# Substitutions in a nanobody designed against a head decoration protein

The target is the head decoration protein from Eubacteriales, possibly a single domain of it.

Target sequence: MSRTAFSQVDEYIPDNLIAGNTHPIDTKGFDLAVGTGTLVRGTLINKDGAICNKVGDVIDQPRGILANDATLSSTTITPSLIYISGDFRASEIIVGADVKVADFERELRMLGMFLK

Starting nanobody, numbered sequentially along the chain: EVQLVESGGGLVQPGGSLRLSCAASGRTFSTDIAGWYRQAPGKGRELVAGILVSSGLIGYADSVKGRFTISRDNAKNTLYLQMNSLRPEDTAVYYCAFIYYRLSGRTVYSYYYWGQGTLVTVSS

In silico complex, binder last:
């Protein structure tokens, strides 16, 4: 009897975001701000539900890392899920165009999210 | 589409003040950064001041901090830059900018909407 070679492929295909299990992985429901387009798994989310960025001498406060892709609405918030602790691969985290992931390393570590 | 119209530039003596305005129309609600940039002759555009729209946080370039104040009137859809203690090195064309980000896969695209600019000349 032939079956697909990929019976759990989606669940096992590495997305590369999770970098290990040294620290507990935890998630929380979190509303994404109104906006346009799609945010992808691994996007760093600020305390107000948008991608982390900076402007001039001030930088966003990160809250967590988006766990699942989300399509934003221009008129309503988008309920979603973020990681609030764990070990994460820095190369898989997405931030705004004016920042680097490294700019958030210390605050993420204080929150329980460790970049590798 | 976003349309931006700057006003308020002019000639001013060192130590003087100017207030720039940027009237915005269109889809400003999806904007990620609203800000002022400037371009002096022979130089690239540089950030002067900006607002992270989602958080309301306000940032400045080091060269203007303490002298310039950005503000926004959401009811009038207008962005302001109050410029005090002006110096000759502040001479530039000042541009209002609205910036939004869009992801395509894992790539972040930046879309910039610029006004046409308003000239500020600080000269004795």

All structures here are computed, as is every judgment that a substitution strengthens, weakens or maintains binding; none is measured.

## 1. G105->W

G105->W is predicted to bind worse than the template, meaning the best design so far, which here is the starting nanobody. This CDR3 glycine only grazes the target's V40. Tryptophan finds no lasting contact of its own, and the binder's neighboring R106 stops packing against the target's E92. The bulky ring probably disturbs the loop while adding nothing to the interface.

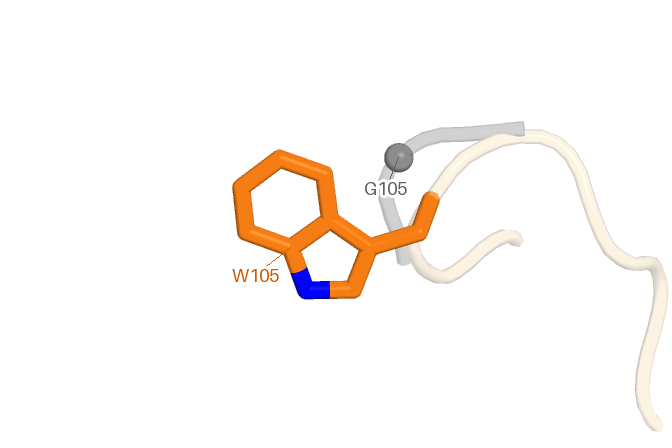
G105->W, with the old side chain gray and the new one orange; target residues are blue in these close-ups, but none is near enough to appear here. Throughout, dashed lines are the polar contacts of just the one model drawn; the text follows the consensus of the predictions, so the two can differ.

## 2. L52->I

L52->I is predicted to be harmless, ranking about level with the template. In CDR2, leucine rests against the target's N53, K54 and V55. Isoleucine keeps K54 and V55 and exchanges N53 for D60. The two side chains match in size and hydrophobicity, so an even trade is plausible. With no clear gain, the template keeps leucine.

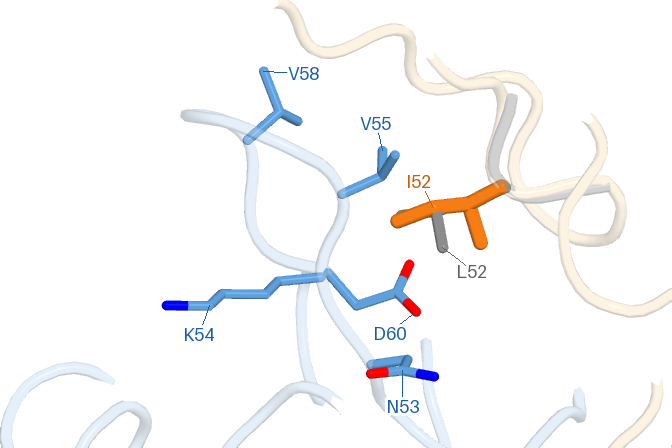
L52->I beside target residues N53, K54, V55, V58 and D60.

## 3. S30->A + S55->Q

The mutant S30->A + S55->Q ranks far lower. In CDR1, alanine gives up serine's faint contact with the target's T36. In CDR2, glutamine preserves serine's hydrogen bond to the target's D60 and also reaches N46, K47 and D48. These contacts do not explain so large a drop, and the blame cannot be assigned to either substitution alone. Neither is kept.

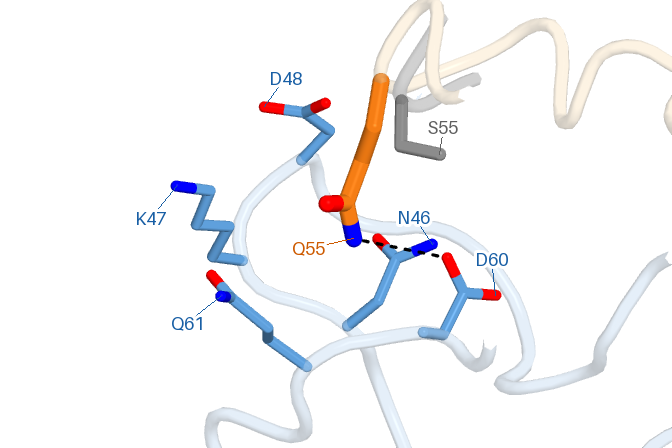
S55->Q with target residues N46, K47, D48, D60 and Q61.

## 4. G50->N

With G50->N, the predicted effect is strongly negative. The CDR2 glycine lies in light contact with the target's V55, and once it becomes asparagine the nanobody can no longer be placed reliably on the target. A likely reading is that V55 needs the space left open by glycine's lack of a side chain.

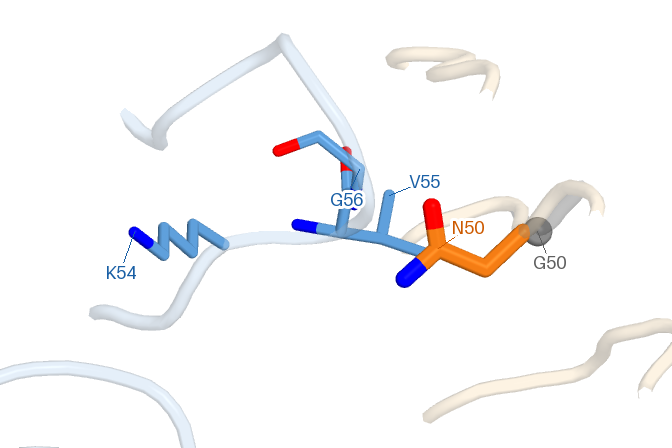
G50->N, superimposed on the template's pose, near target residues K54, V55 and G56.

## 5. S55->T

S55->T is predicted to bind more weakly. Serine hydrogen-bonds to the target's D60, whereas threonine loses that bond and leans against D48. Both have a hydroxyl, but threonine's extra methyl may turn it away from the carboxylate. Even a conservative substitution can cost an interaction that depends on geometry.

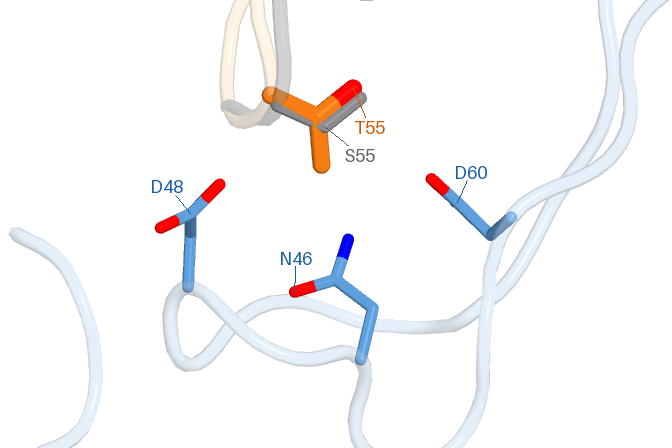
S55->T among target residues N46, D48 and D60.

## 6. L52->F

L52->F ranks far below the template. Phenylalanine retains leucine's contacts with the target's N53, K54 and V55 and adds D60, while the binder's I33 comes to touch V55. However, the binder's S55 loses its hydrogen bond to D60. Since isoleucine is tolerated here, the likely problem is the larger, rigid ring, which may shift CDR2 at the expense of that bond.

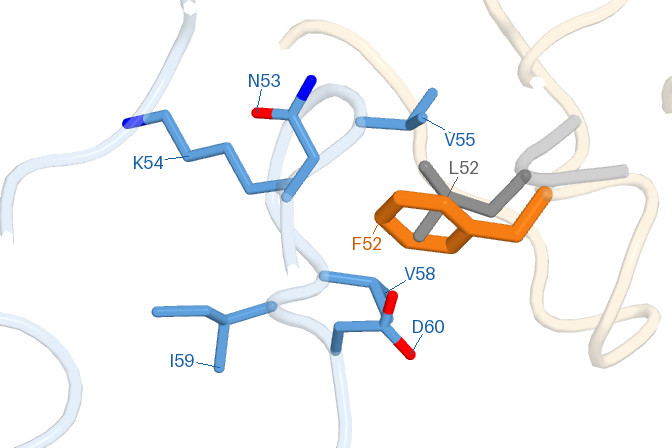
L52->F against target residues N53, K54, V55, V58, I59 and D60.

## 7. R102->D

R102->D is predicted to be harmful. The CDR3 arginine hydrogen-bonds to T36 in a target loop, and aspartate makes no persistent contact in its place. It is much shorter and cannot donate a hydrogen bond from its charged side chain. Lost reach, lost donors or the reversed charge could each contribute.

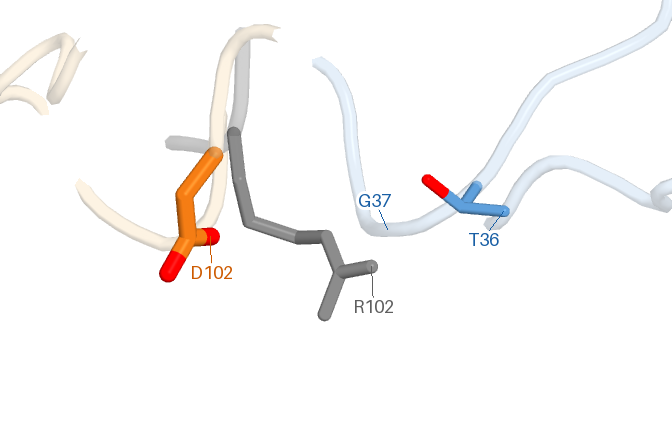
R102->D near target residues T36 and G37.

## 8. R106->L

The mutant R106->L is predicted to bind much worse. This CDR3 arginine forms a salt bridge with the target's helical residue E92, hydrogen-bonds to the backbone of S91 and E92, and lies against E92 and I94. Leucine retains only the I94 contact. It can imitate arginine's hydrocarbon stem, so the loss points to the charged guanidinium tip as the important part.

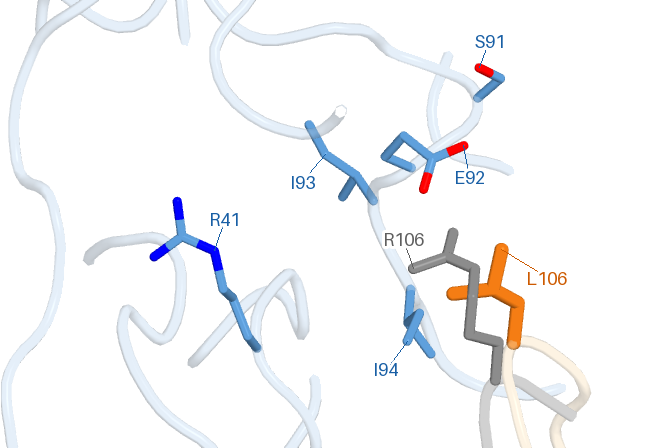
R106->L with target residues R41, S91, E92, I93 and I94.

## 9. Y100->F

Y100->F leaves predicted binding essentially unchanged. The CDR3 tyrosine only brushes the target's T36, and phenylalanine has no regular contact with the target. The hydroxyl that distinguishes them appears to do little at this interface. The template keeps tyrosine.

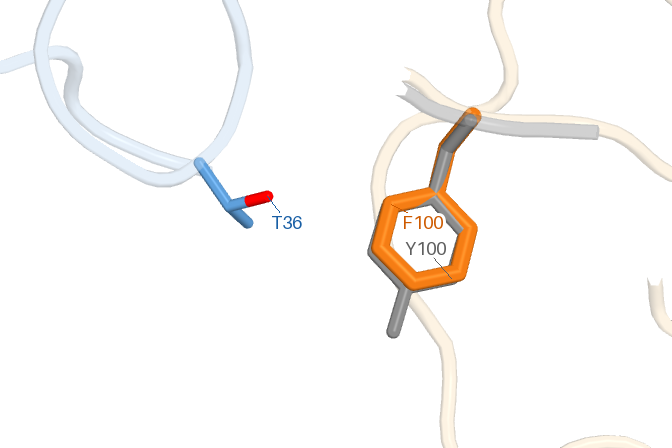
Y100->F next to target residue T36.

## 10. R106->G

For R106->G, the predicted effect is large and negative. The salt bridge to the target's E92 and the hydrogen bonds to the S91 and E92 backbone disappear, leaving a trace of contact with I94. Glycine may also loosen the loop, but leucine fares badly too, so the simplest inference is that both lack arginine's polar interactions.

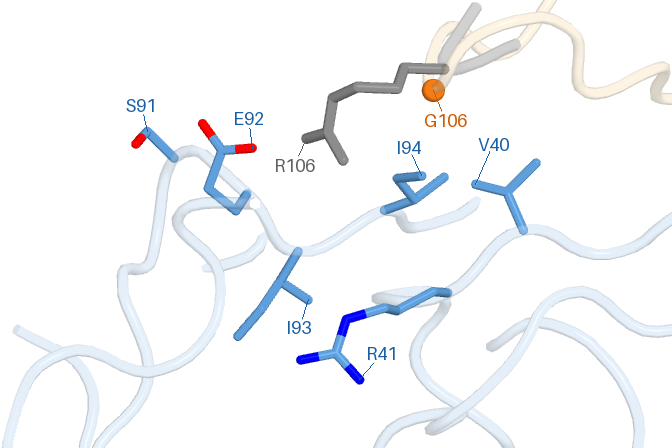
R106->G with target residues V40, R41, S91, E92, I93 and I94.

## 11. S30->G

S30->G is predicted to bind better. Position 30 remains peripheral, trading a slight touch on the target's T36 for one on G35. The larger changes lie elsewhere: the binder's F29 now meets the target's S74 and its Y101 meets I51, although its L103 lets go of L39. Glycine permits backbone angles that other residues resist, which may help CDR1 settle F29 onto the target. This mutant becomes the template.

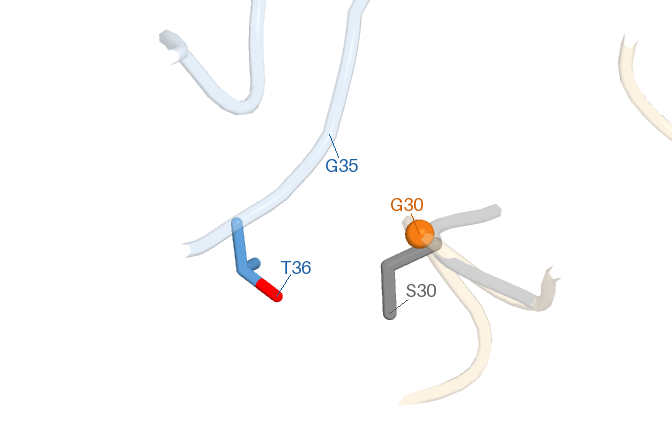
S30->G beside target residues G35 and T36.

## 12. L57->Y

L57->Y ranks lower than the new template. Leucine in CDR2 makes a hydrophobic contact with the target's V58. Tyrosine keeps it, extends to K47, D60 and Q61, and hydrogen-bonds to Q61, while the binder's L103 regains the target's L39. The contacts offer no clear reason for the decline, a reminder that a larger footprint need not give a better prediction.

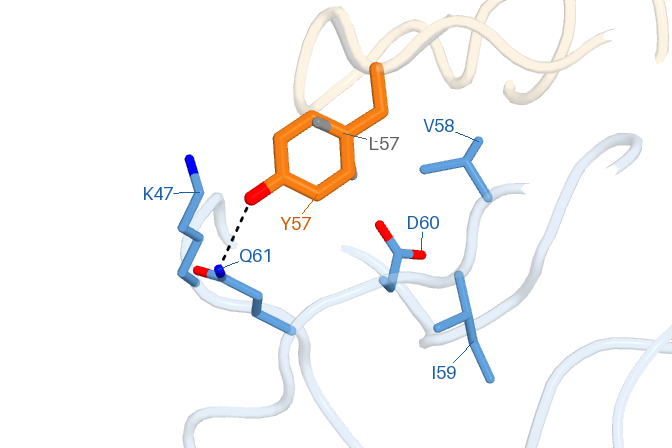
L57->Y with target residues K47, V58, I59, D60 and Q61.

## 13. L103->R

L103->R is predicted to bind far more weakly. Arginine touches the target's V40 just as the CDR3 leucine does, but brings a charge to a hydrophobic spot. Farther away, the binder's framework residue Y60 loses its backbone hydrogen bonding with the target's D57, and the binder's D62 comes close to that same acidic residue. A poor fit at position 103 may therefore shift the whole nanobody.

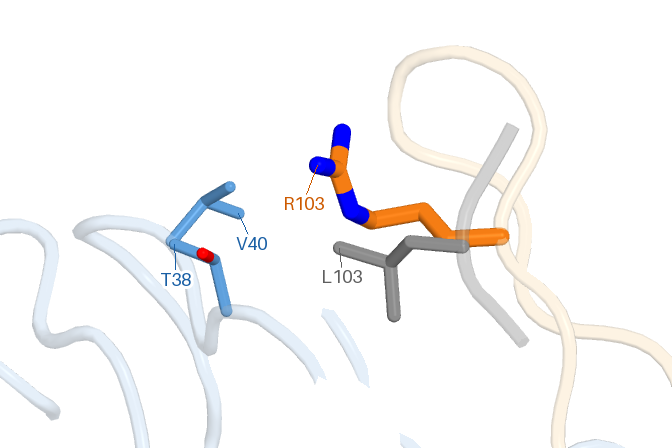
L103->R near target residues T38 and V40.

## 14. R106->F + S110->L

R106->F + S110->L is predicted to be very harmful. In the template, R106 holds the target's E92 through a salt bridge and a hydrogen bond to its backbone, while S110, also in CDR3, just skims the target's A97. The mutant has no dependable docked structure from which to read contacts. Losing arginine could be enough, given the single substitutions at 106, but a contribution from L110 cannot be excluded.

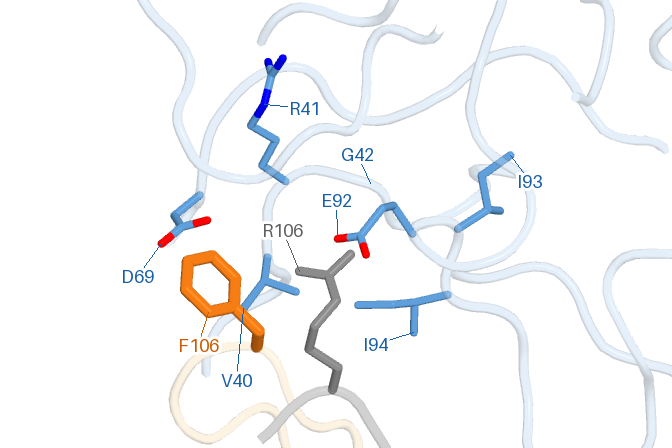
R106->F, overlaid on the template's pose, with target residues V40, R41, G42, E92, I93 and I94.

## 15. G50->D

G50->D ranks much lower. As with asparagine, replacing the glycine that borders the target's V55 leaves the model unsure how the two proteins meet. Aspartate would also put a charge beside a hydrophobic valine. Because the neutral and charged side chains both fare so poorly, crowding is the likelier shared cause.

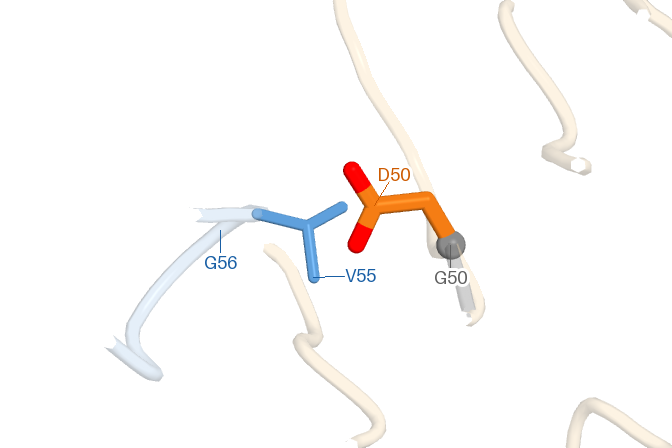
G50->D, placed in the template's pose, beside target residues V55 and G56.

## 16. L57->F + R106->L

The pair L57->F + R106->L is predicted to bind far worse. The template's L57 rests on the target's V58 and its R106 engages E92 and I94, but no trustworthy arrangement emerges for the mutant. R106->L is already very damaging by itself on the starting design, so this result says little about phenylalanine at 57.

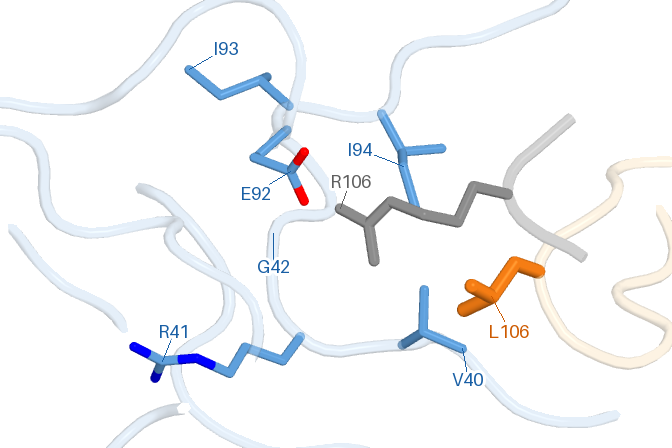
R106->L, superimposed on the template's pose, with target residues V40, R41, G42, E92, I93 and I94.

## 17. G59->D

The predicted effect of G59->D is negative. This CDR2 glycine lies lightly along the target loop from V55 to V58. Aspartate presses against V55, G56 and V58 and hydrogen-bonds to the backbone of D57, but also sets its negative charge near that of D57. The binder loses both Y60's backbone hydrogen bonding and K65's salt bridge to D57.

Elsewhere, the binder's Y101 and V108 pick up the target's A97, and its L103 picks up L39. These gains apparently cannot offset the disruption around D57, which may stem from repulsion, added bulk or both.

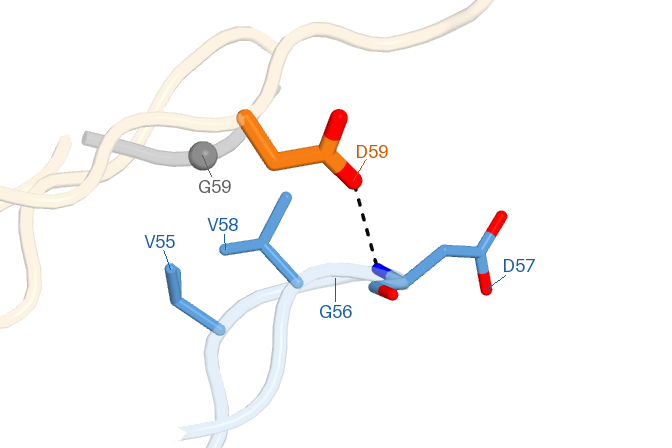
G59->D along target residues V55, G56, D57 and V58.

## 18. Y101->Q

Y101->Q is predicted to bind more tightly. The CDR3 tyrosine lies against the target's I51 and N53 and hydrogen-bonds to N53. Glutamine keeps a bond to N53, adds bonds to D98 and the backbone of A97, and nestles against A97. The binder's F29, L103 and V108 also gain contacts, with the target's G35, L39 and A97 respectively.

A slim, flexible amide that both donates and accepts hydrogen bonds may suit this polar site better than a ring. The mutant becomes the template, now carrying G30 and Q101.

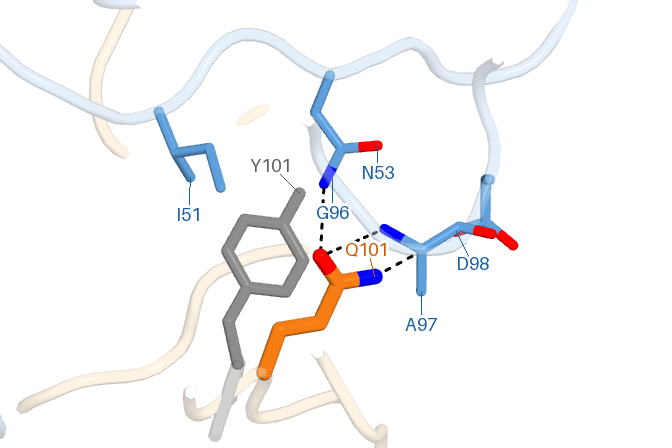
Y101->Q among target residues I51, N53, G96, A97 and D98.

## 19. L52->I + L103->I

L52->I + L103->I ranks higher than the template, and both substitutions are kept. I52 preserves leucine's contacts with the target's N53, K54 and V55 and adds D60. I103 stays on the target's L39 and V40 but no longer reaches I94. Meanwhile, the binder's Q101 loses its interactions with A97 and D98, so the contacts do not readily explain the gain.

Isoleucine keeps both sites hydrophobic, and its branching near the backbone may steady the loops. L52->I is about neutral on the starting design, which hints at a role for I103, but that substitution is never tested alone.

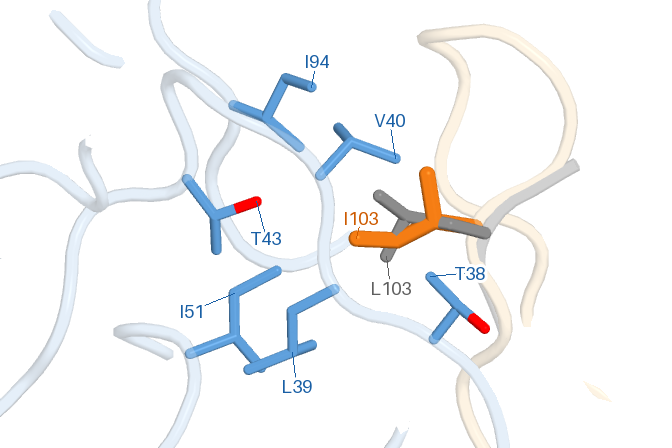
L103->I with target residues T38, L39, V40, T43, I51 and I94.

## The resulting design and what the target favors

The best design overall carries S30->G + L52->I + Y101->Q + L103->I. It ranks far higher than the starting nanobody, and its interface is modelled with confidence.

Final sequence: EVQLVESGGGLVQPGGSLRLSCAASGRTFGTDIAGWYRQAPGKGRELVAGIIVSSGLIGYADSVKGRFTISRDNAKNTLYLQMNSLRPEDTAVYYCAFIYQRISGRTVYSYYYWGQGTLVTVSS

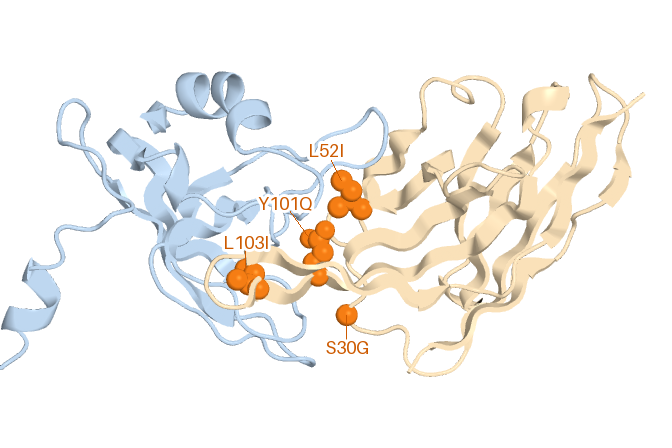
The whole final complex, with the target pale blue, the binder pale orange and the side chains that differ from the start shown as orange spheres.

In CDR3, the predictions favor arginine at 106, pairing with the target's E92 and hydrogen-bonding to nearby backbone, and arginine over aspartate at 102, facing T36. Binder position 103 suits an aliphatic side chain against the target's L39 and V40. At 101 they prefer glutamine to tyrosine, and its hydrogen bond to the target's N53 is the one that persists in the final design.

Around CDR2, they favor a close fit to the target loop from N53 to D60. On the binder, that means glycine at 50 and 59, isoleucine or leucine at 52, leucine at 57, and serine at 55 to bond with the target's D60. The framework contributes as well, with the binder's Y60 and K65 holding the target's D57. In CDR1, glycine at 30 is favored, perhaps because it lets the binder's F29 lie against the target's V34 to T36 and S74.

The predictions argue against replacing the binder's R106, crowding its glycines at 50 and 105, or adding a ring at 52 or 57. They also disfavor a charge facing the target's V40 and an acidic side chain beside its D57. Extra contacts tend not to help when they come at the cost of the existing polar interactions with the target's D57 or D60.